Mutations in an antibody Fv modelled against a UspA domain-containing protein from Actinomadura

Target sequence: MSARLLLAVEDSPAALAAARYAVELARTLHAGITAVAVVPNGALVATATATATATAGTFDVPNGDGPTHPPARTVLGHIERLAHLEEVRLQTVRRSGDVARRVLDEARRVGPDLIVLGRAENSASADRAVLAPWVTRVLESAHQPVLVVPAEWRPRGSRPARGPLGRPGS

Starting Fv sequences: VH: EVQLLESGGGLVQPGGSLRLSCAASGFTFSDVDMGWVRQAPGKGLEWVSSIYGQSGKTYYADSVKGRFTISRDNSKNTLYLQMNSLRAEDTAVYYCAKTDPYNPSSGFDYWGQGTLVTVSS VL: DIQMTQSPSSLSASVGDRVTITCRASQYVDNDVNWYQQKPGKAPKLLIYSASNLQSGVPSRFSGSGSGTDFTLTISSLQPEDFATYYCQQYYSDPKTFGQGTKVEIK

Modelled complex:
């Protein structure tokens, strides 16, 4: 049985770092990833009314390269491209509603060996040491090991992929 | 194209056993959550059982717990329902159904034609 | 278990009528309610998922709304092919229960 990772995806720098870590770990373990993308209630319906068409189209586009959403800057789009480049098997699941509940629901459904999530934090400067409530709820309720990735995490040896003509770091 | 084809229905006496099969094609079977839903003649839909594709966890309606067993064989792309200790109230058309693996909250997006189970003496 | 109660159990309507069917969950189910159409002798067909999203291939006269415990299926202008029985289903927690159904008949 190959290992399975569950990656929680929400639109933040911490989620991007978690995605990078999950892809690197999955490559090393020959594991698959299920990424659960959780959007606010109404986002699947409201995607046609705000940035909604792009978000809905992104989730429904086979290759994950939605033509109308805000540029492929979403964490989900980045994960899909990164997993493709690293030849890591990725499944994406779309959920709406409470982030913690949907992550825990997906953990029950998938039965992963590890839950990977970003260290999302409340943005109040005076209260900086406080994790986002959904992170705390997952940590308190998960039945699987949970790995929390700080937003500033980088792969060891991360450097420009090419020499002078390579693309700027992203 | 998605296909789900149920088989194994028929007439059985109370207390007997029967195994239903659902042959699946047109999708990656191992990734997909599956379920059985039944409908007694002239009655509504009743969810019977589900099995998650990845975890393999199973869930049952209270009316069938301990008597029915859902299972799957990913090598044969086949879903099963083993029905034991059958009762007259188990008489129904049994539908095999699948979920969308990319949107599990969408419920059962495709259904087979159903197979009839009749439990009578 | 979460009980799903539909109302009405049946209704009679004419082509062109607006039809409204309601479904109440016994517990909070967020927006995880699906609606199915079933014609006599046929398997059910998914119409609406996650309370308000139209399944591919379903006509736009169908719409769904609601969240929490109260949900509504609306057919804006009833067509001859819409005479059928309609079921709601919660997909929030196991067991994934159905409502008892609403039969829509020709007046």
């Amino acid at each position: 049985m190959s290992a399975r990772l569950l990656l929680a995806v929400e639109d933040s720098p911490a989620a991007l770092a978690a995605a990078r870590y999950a892809v690197e770990l999955a490559r090393t373990l020959h594991a698959g990833i299920t990424a659960v993308a959780v959007v606010p209630n109404g986002a699947l319906v409201a995607t046609a009314t705000a940035t909604a068409t792009a978000t809905a189209g992104t989730f429904d586009v086979p290759n994950g390269d939605g033509p109308t959403h805000p540029p492929a800057r979403t964490v989900l789009g980045h994960i899909e491209r990164l997993a493709h480049l690293e030849e890591v098997r990725l499944q994406t699941v779309r959920r709406s509603g409470d982030v913690a509940r949907r992550v825990l629901d997906e953990a029950r459904r998938v039965g992963p060996d590890l839950i990977v999530l970003g260290r999302a934090e409340n943005s109040a400067s005076a209260d900086r040491a406080v994790l986002a409530p959904w992170v705390t709820r997952v940590l308190e309720s998960a039945h699987q090991p949970v790995l929390v990735v700080p937003a500033e995490w980088r792969p060891r040896g991360s450097r420009p992929a090419r020499g002078p003509l390579g693309r700027p770091g992203s | 194209e998605v296909q789900l084809l149920e088989s194994g229905g028929g007439l059985v006496q109370p207390g007997g056993s029967l195994r239903l099969s659902c042959a699946a094609s047109g999708f990656t079977f191992s990734d997909v959550d599956m379920g059985w839903v039944r409908q007694a003649p002239g009655k509504g839909l009743e969810w019977v059982s589900s099995i998650y594709g990845q975890s393999g966890k199973t869930y049952y309606a209270d009316s069938v717990k301990g008597r029915f067993t859902i299972s799957r064989d990913n090598s044969k792309n086949t879903l099963y329902l083993q029905m034991n200790s059958l009762r007259a109230e188990d008489t129904a058309v049994y539908y095999c159904a699948k979920t969308d693996p990319y949107n599990p909250s969408s419920g059962f997006d495709y259904w087979g034609q159903g197979t009839l189970v009749t439990v009578s003496s | 278990d979460i009980q799903m109660t539909q109302s009405p159990s049946s209704l009679s309507a004419s082509v062109g009528d607006r039809v409204t069917i309601t479904c109440r969950a016994s517990q909070y189910v967020d927006n995880d309610v699906n609606w199915y159409q079933q014609k006599p002798g046929k398997a059910p067909k998914l119409l609406i998922y996650s309370a308000s999203n139209l399944q591919s291939g379903v006509p736009s006269r169908f719409s769904g709304s609601g969240s929490g415990t109260d949900f509504t299926l609306t057919i804006s202008s009833l067509q001859p092919e819409d005479f059928a029985t309609y079921y709601c289903q919660q997909y929030y927690s196991d067991p994934k229960t159905f409502g008892q159904g609403t039969k829509v008949e020709i007046k």

The site on the target is rich in arginine. It spans helical residues R101, R102, E106 and R108 to V110, strand residues R4, T34 and Q91 to S96, and loop residues N41 and G111. Numbering is sequential along each chain. Binder residues are labelled VH or VL, and unlabelled residues belong to the target. All structures and binding outcomes here are computed, and none is measured.

The first variant changes VH Q to F at position 54 and S to D at position 105. VH Q54 hydrogen-bonds to T34 and Q91 and rests against V110, while VH S105 grazes R95. Relative to the starting design, the pair is predicted to destabilize binding. No reliable pose emerges, so contacts cannot explain the result.

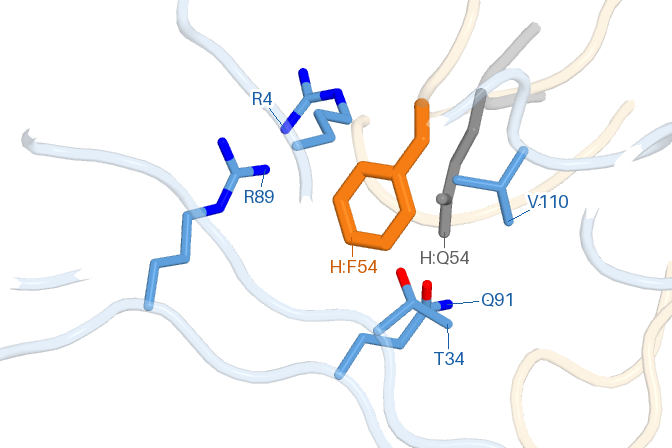
VH Q to F at position 54 near target T34, Q91 and V110, with the old side chain gray, the new one orange and target residues blue. Each close-up shows one of several predicted models, with close polar atoms joined by dashes; the description keeps to bonds found in a majority of the models.

Variant 2 changes VH D to E at position 33 and Y to R at position 59. VH D33 forms a salt bridge with R109, and VH Y59 hydrogen-bonds to R108. The modelled interaction is far weaker. Placement is uncertain, but an arginine beside R108 could be repelled, and the longer acid may fit R109 poorly.

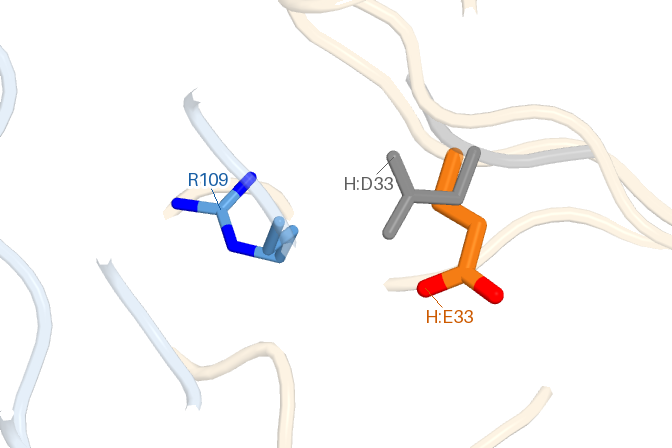
VH D to E at position 33, with target R109.

Variant 3 changes VH Q to Y at position 54, the partner of T34, Q91 and V110, and K to D at position 57, which brushes R108. In the model it seems a much weaker binder. An acid near R108 looks complementary, but without a dependable pose the cause remains open.

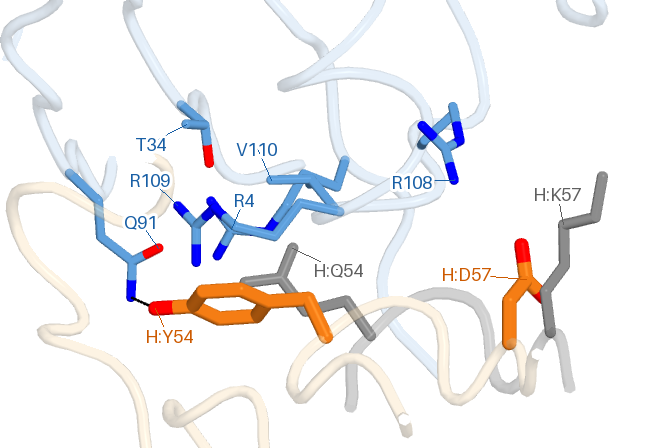
VH Q to Y at position 54 and K to D at position 57, with target Q91, R108 and V110.

Variant 4 repeats VH Q to F at position 54 and S to D at position 105, adding S to R at position 106, where the serine makes no lasting contact. The combination is predicted to stabilize binding and becomes the best design so far. In a shifted pose, VH F54 lies against Q91 and V110, and VH D105 forms a salt bridge with R95 and hydrogen-bonds to S96. Some contacts go, including the VL D30 bridge to R102. Only VH R106 separates this variant from the first, yet it merely grazes V61, so its contacts do not explain the gain.

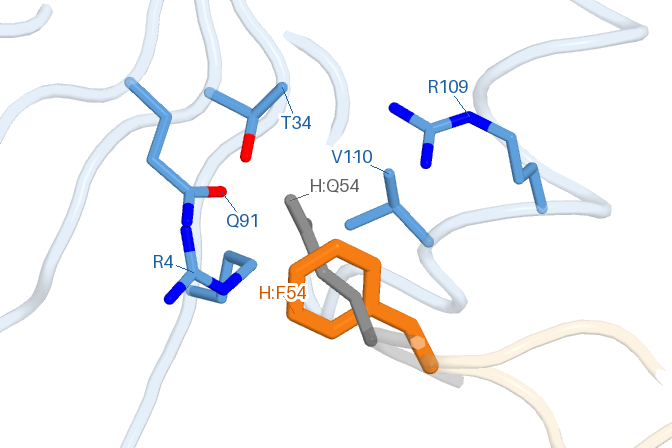
VH Q to F at position 54, with target Q91, R109 and V110.

Variant 5 changes VH Y to F at position 102 and VL D to H at position 32. VH Y102 rests on P67 and pairs backbone to backbone with R94, while VL D32 bridges to R102. The computed interaction is far weaker. The pose moves, VH F102 pairs with T92 instead, and VL H32 lies against R95. Losing the acid and slipping along the strand may both contribute.

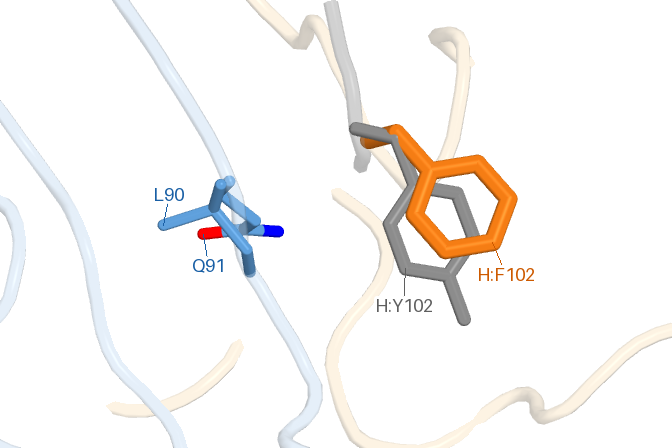
VH Y to F at position 102 near target L90 and Q91, with the old binder laid onto the new pose.

Variant 6 changes VH Y to I at position 102, which contacts P67 and R94, and returns R to S at position 106, which grazes V61. It appears to bind much more weakly in the model. VH I102 keeps the R94 backbone bond but loses P67, and VH D105 loses a hydrogen bond to S96. The result fits a supporting role for VH R106 without isolating it.

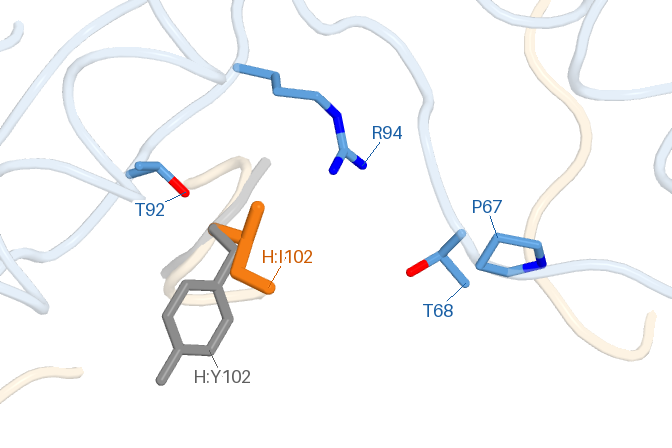
VH Y to I at position 102, with target P67, T92 and R94.

Variant 7 changes VH Y to E at position 52 and N to E at position 103. VH Y52 lies against R109, and VH N103 barely reaches R94. The prediction is strongly destabilizing. No pose is trustworthy, but a charge may be a poor substitute for a ring against R109.

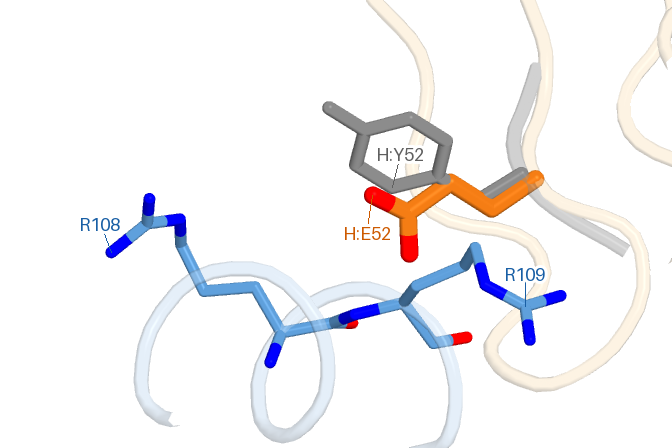
VH Y to E at position 52 near target R108 and R109, with the variant laid onto the earlier pose.

Variant 8 changes VH S to M at position 55, which skims R108 to V110, and Y to L at position 102, the partner of P67 and R94. The predicted interaction is far weaker. The model finds no convincing placement, though methionine may be too large so near the helix.

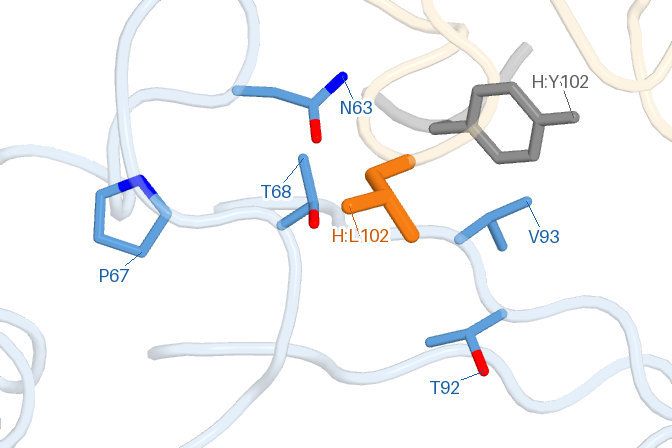
VH Y to L at position 102, with target P67, T68 and T92.

Variant 9 changes VH F to P at position 54, which lies against Q91 and V110, and Y to I at position 102, again at P67 and R94. As modelled, it binds about as well as the best design so far and is not kept. The pose shifts, VH P54 meets R109 and V110, VH I102 keeps the R94 backbone bond, and VH D105 gains a bridge to R102. The tyrosine therefore seems replaceable, although the new contacts may mask a cost.

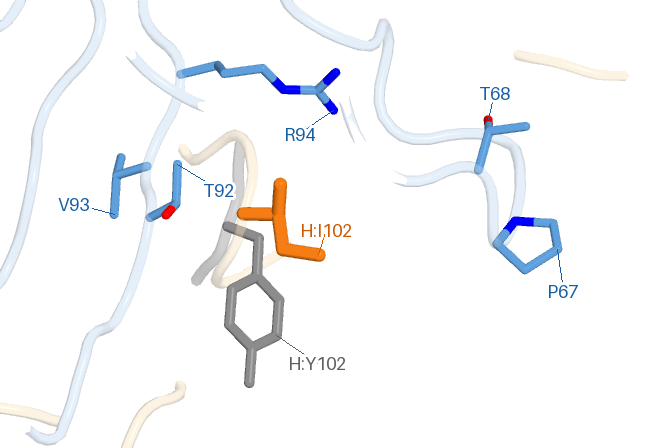
VH Y to I at position 102, with target P67, V93 and R94.

Variant 10 changes VH D to W at position 33, which lies against R109, and VL Y to Q at position 92, which rests on R101 and hydrogen-bonds to it through the backbone. The pair is predicted to be strongly destabilizing. The pose is unresolved, but tryptophan may crowd R109, and glutamine offers R101 no ring.

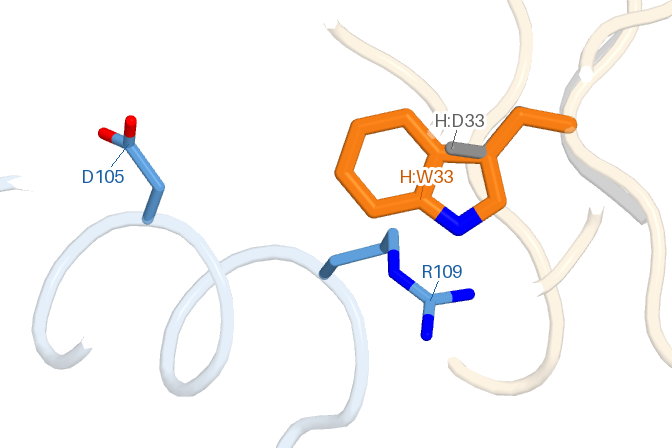
VH D to W at position 33 near target D105 and R109, with the variant laid onto the earlier pose.

Variant 11 changes VH D to E at position 31, which grazes Q91, and D to N at position 105, which engages R95 and S96. The modelled interaction is far weaker. No reliable pose results, but removing the charge that pairs with R95 is a plausible cause.

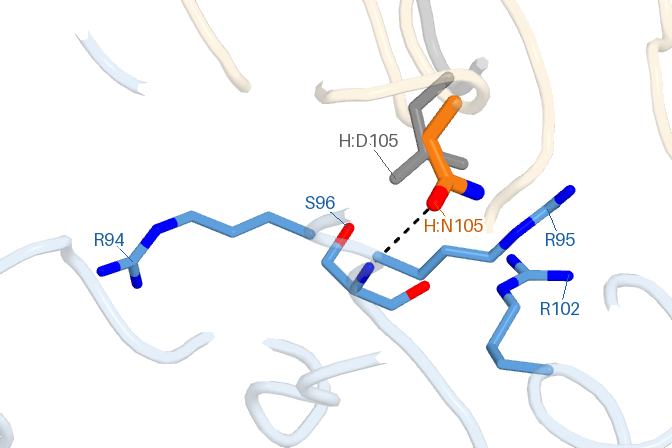
VH D to N at position 105, with target R95, S96 and R102.

Variant 12 changes VH Y to N at position 102, which contacts P67 and R94, and N to D at position 103, which brushes R94. It seems a stronger binder in the model and becomes the best design so far. VH N102 gives up P67, keeps the R94 backbone bond and adds a hydrogen bond to the T92 backbone. VH D103 still only brushes R94. A firmer hold on the strand and a favorable nearby charge may both help.

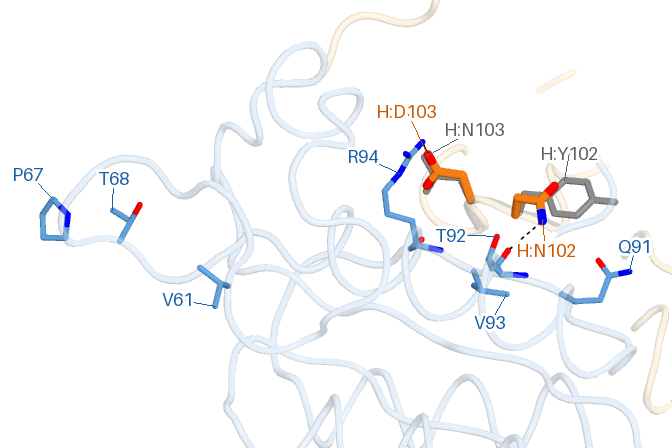
VH Y to N at position 102 and N to D at position 103, with target T92 and R94.

Variant 13 changes VH D to E at position 31, which grazes Q91, and VL P to V at position 95, which has no persistent contact. The pair is predicted to stabilize binding and is carried forward. Neither residue gains a contact, but VH S55 now pairs with the V110 backbone, and VL D30 and D32 bridge to R101. The benefit is presumably indirect.

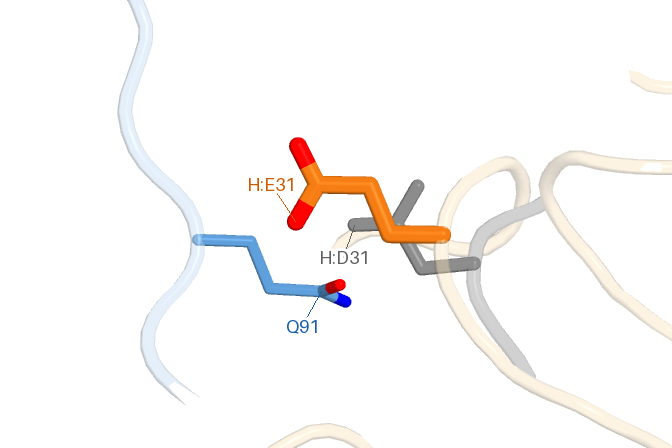
VH D to E at position 31, with target Q91.

Variant 14 changes VH S to A at position 55, D to N at position 103 and P to F at position 104. VH S55 bonds to the R109 and V110 backbone, VH D103 now bridges to R94, and VH P104 nestles against V93, R95 and R109. The computed interaction is far weaker. With no dependable pose, a lost hydroxyl, a lost charge and added bulk are all possible causes.

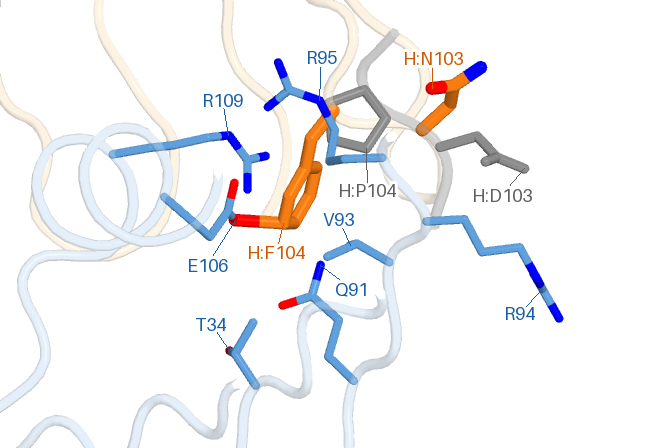
VH P to F at position 104 and D to N at position 103, with target V93, R94 and R109.

Variant 15 changes VH F to T at position 54, VH P to L at position 101 and VL Y to L at position 92. VH F54 covers R4, Q91 and V110, VH P101 skims Q91 to V93 and R109, and VL Y92 holds R101. In the model it appears a weaker binder. VH T54 keeps R4 and V110 and hydrogen-bonds to Q91, but both leucines only graze the target. VH D33 loses its packing with R109, and VH S55 its V110 backbone bond. A looser hold on the helix may be responsible.

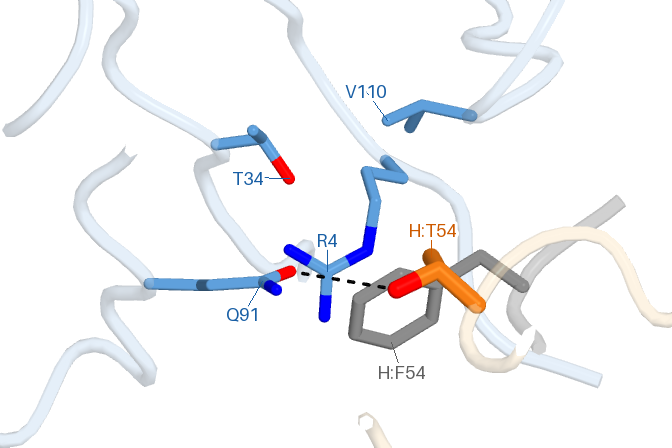
VH F to T at position 54, with target R4, Q91 and V110.

Variant 16 changes VH P to Y at position 104, which sits against V93, R95 and R109, and D to Y at position 105, which holds R95 and S96. The prediction is strongly destabilizing. In an altered pose, VH Y104 contacts P67 and R94 to S96, VH Y105 barely reaches the target, and VH N102 loses its strand bonds. VH R106 comes close to the like-charged R95. The rings probably displace the loop while removing a useful acid.

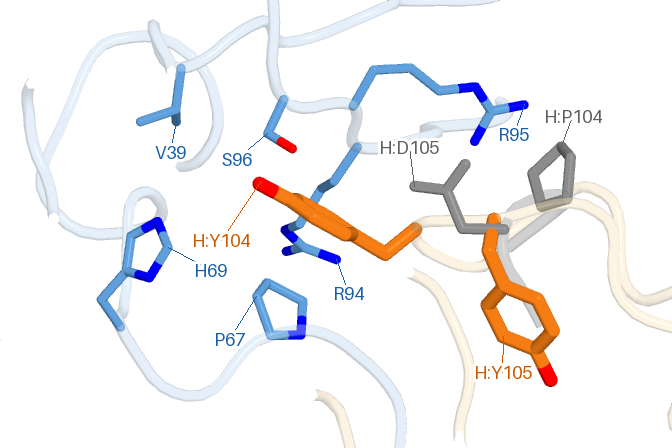
VH P to Y at position 104 and D to Y at position 105 near target R94, R95 and S96, with the old binder laid onto the new pose.

The best design overall is variant 13, which combines the mutations of variants 4, 12 and 13. It has a confidently modelled interface and is predicted to bind far better than the starting design.

Final Fv sequences: VH: EVQLLESGGGLVQPGGSLRLSCAASGFTFSEVDMGWVRQAPGKGLEWVSSIYGFSGKTYYADSVKGRFTISRDNSKNTLYLQMNSLRAEDTAVYYCAKTDPNDPDRGFDYWGQGTLVTVSS VL: DIQMTQSPSSLSASVGDRVTITCRASQYVDNDVNWYQQKPGKAPKLLIYSASNLQSGVPSRFSGSGSGTDFTLTISSLQPEDFATYYCQQYYSDVKTFGQGTKVEIK

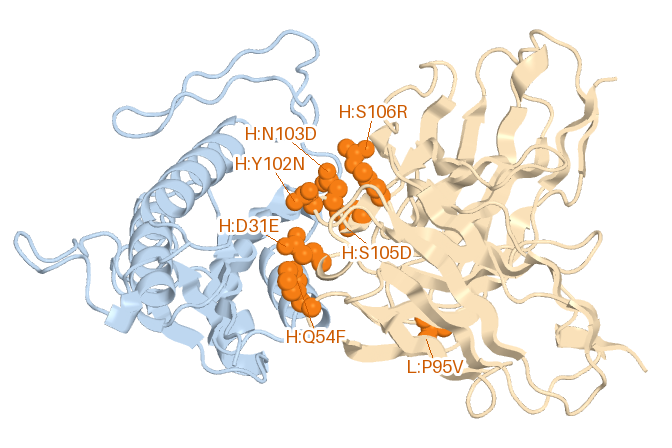
The final complex, with the target pale blue, the binder pale orange and side chains that differ from the start as orange spheres.

The predictions favor a binder that meets this target's arginines with acids: VH D33 at R109, VH D103 at R94, VH D105 at R95, VL D30 and D32 at R101 and R102, and VL D94 at R108. They also favor rings against R109 (VH Y52), R101 (VL Y92) and the patch around V110 (VH F54, though proline may serve). Compact residues suit the closest approaches, with VH S55 bonding to the helix backbone, VH N102 to the strand backbone and VH P104 fitting against V93. VH R106 is worth retaining despite its slight contact.

Variants that add bulk at VH 33, 55 or 104, remove the acid at VH 105 or VL 32, or replace VH Y52 or VL Y92 all have poorer predicted binding. Because every variant carries several mutations, these preferences are inferences, and acids added merely for being near an arginine do not reliably help.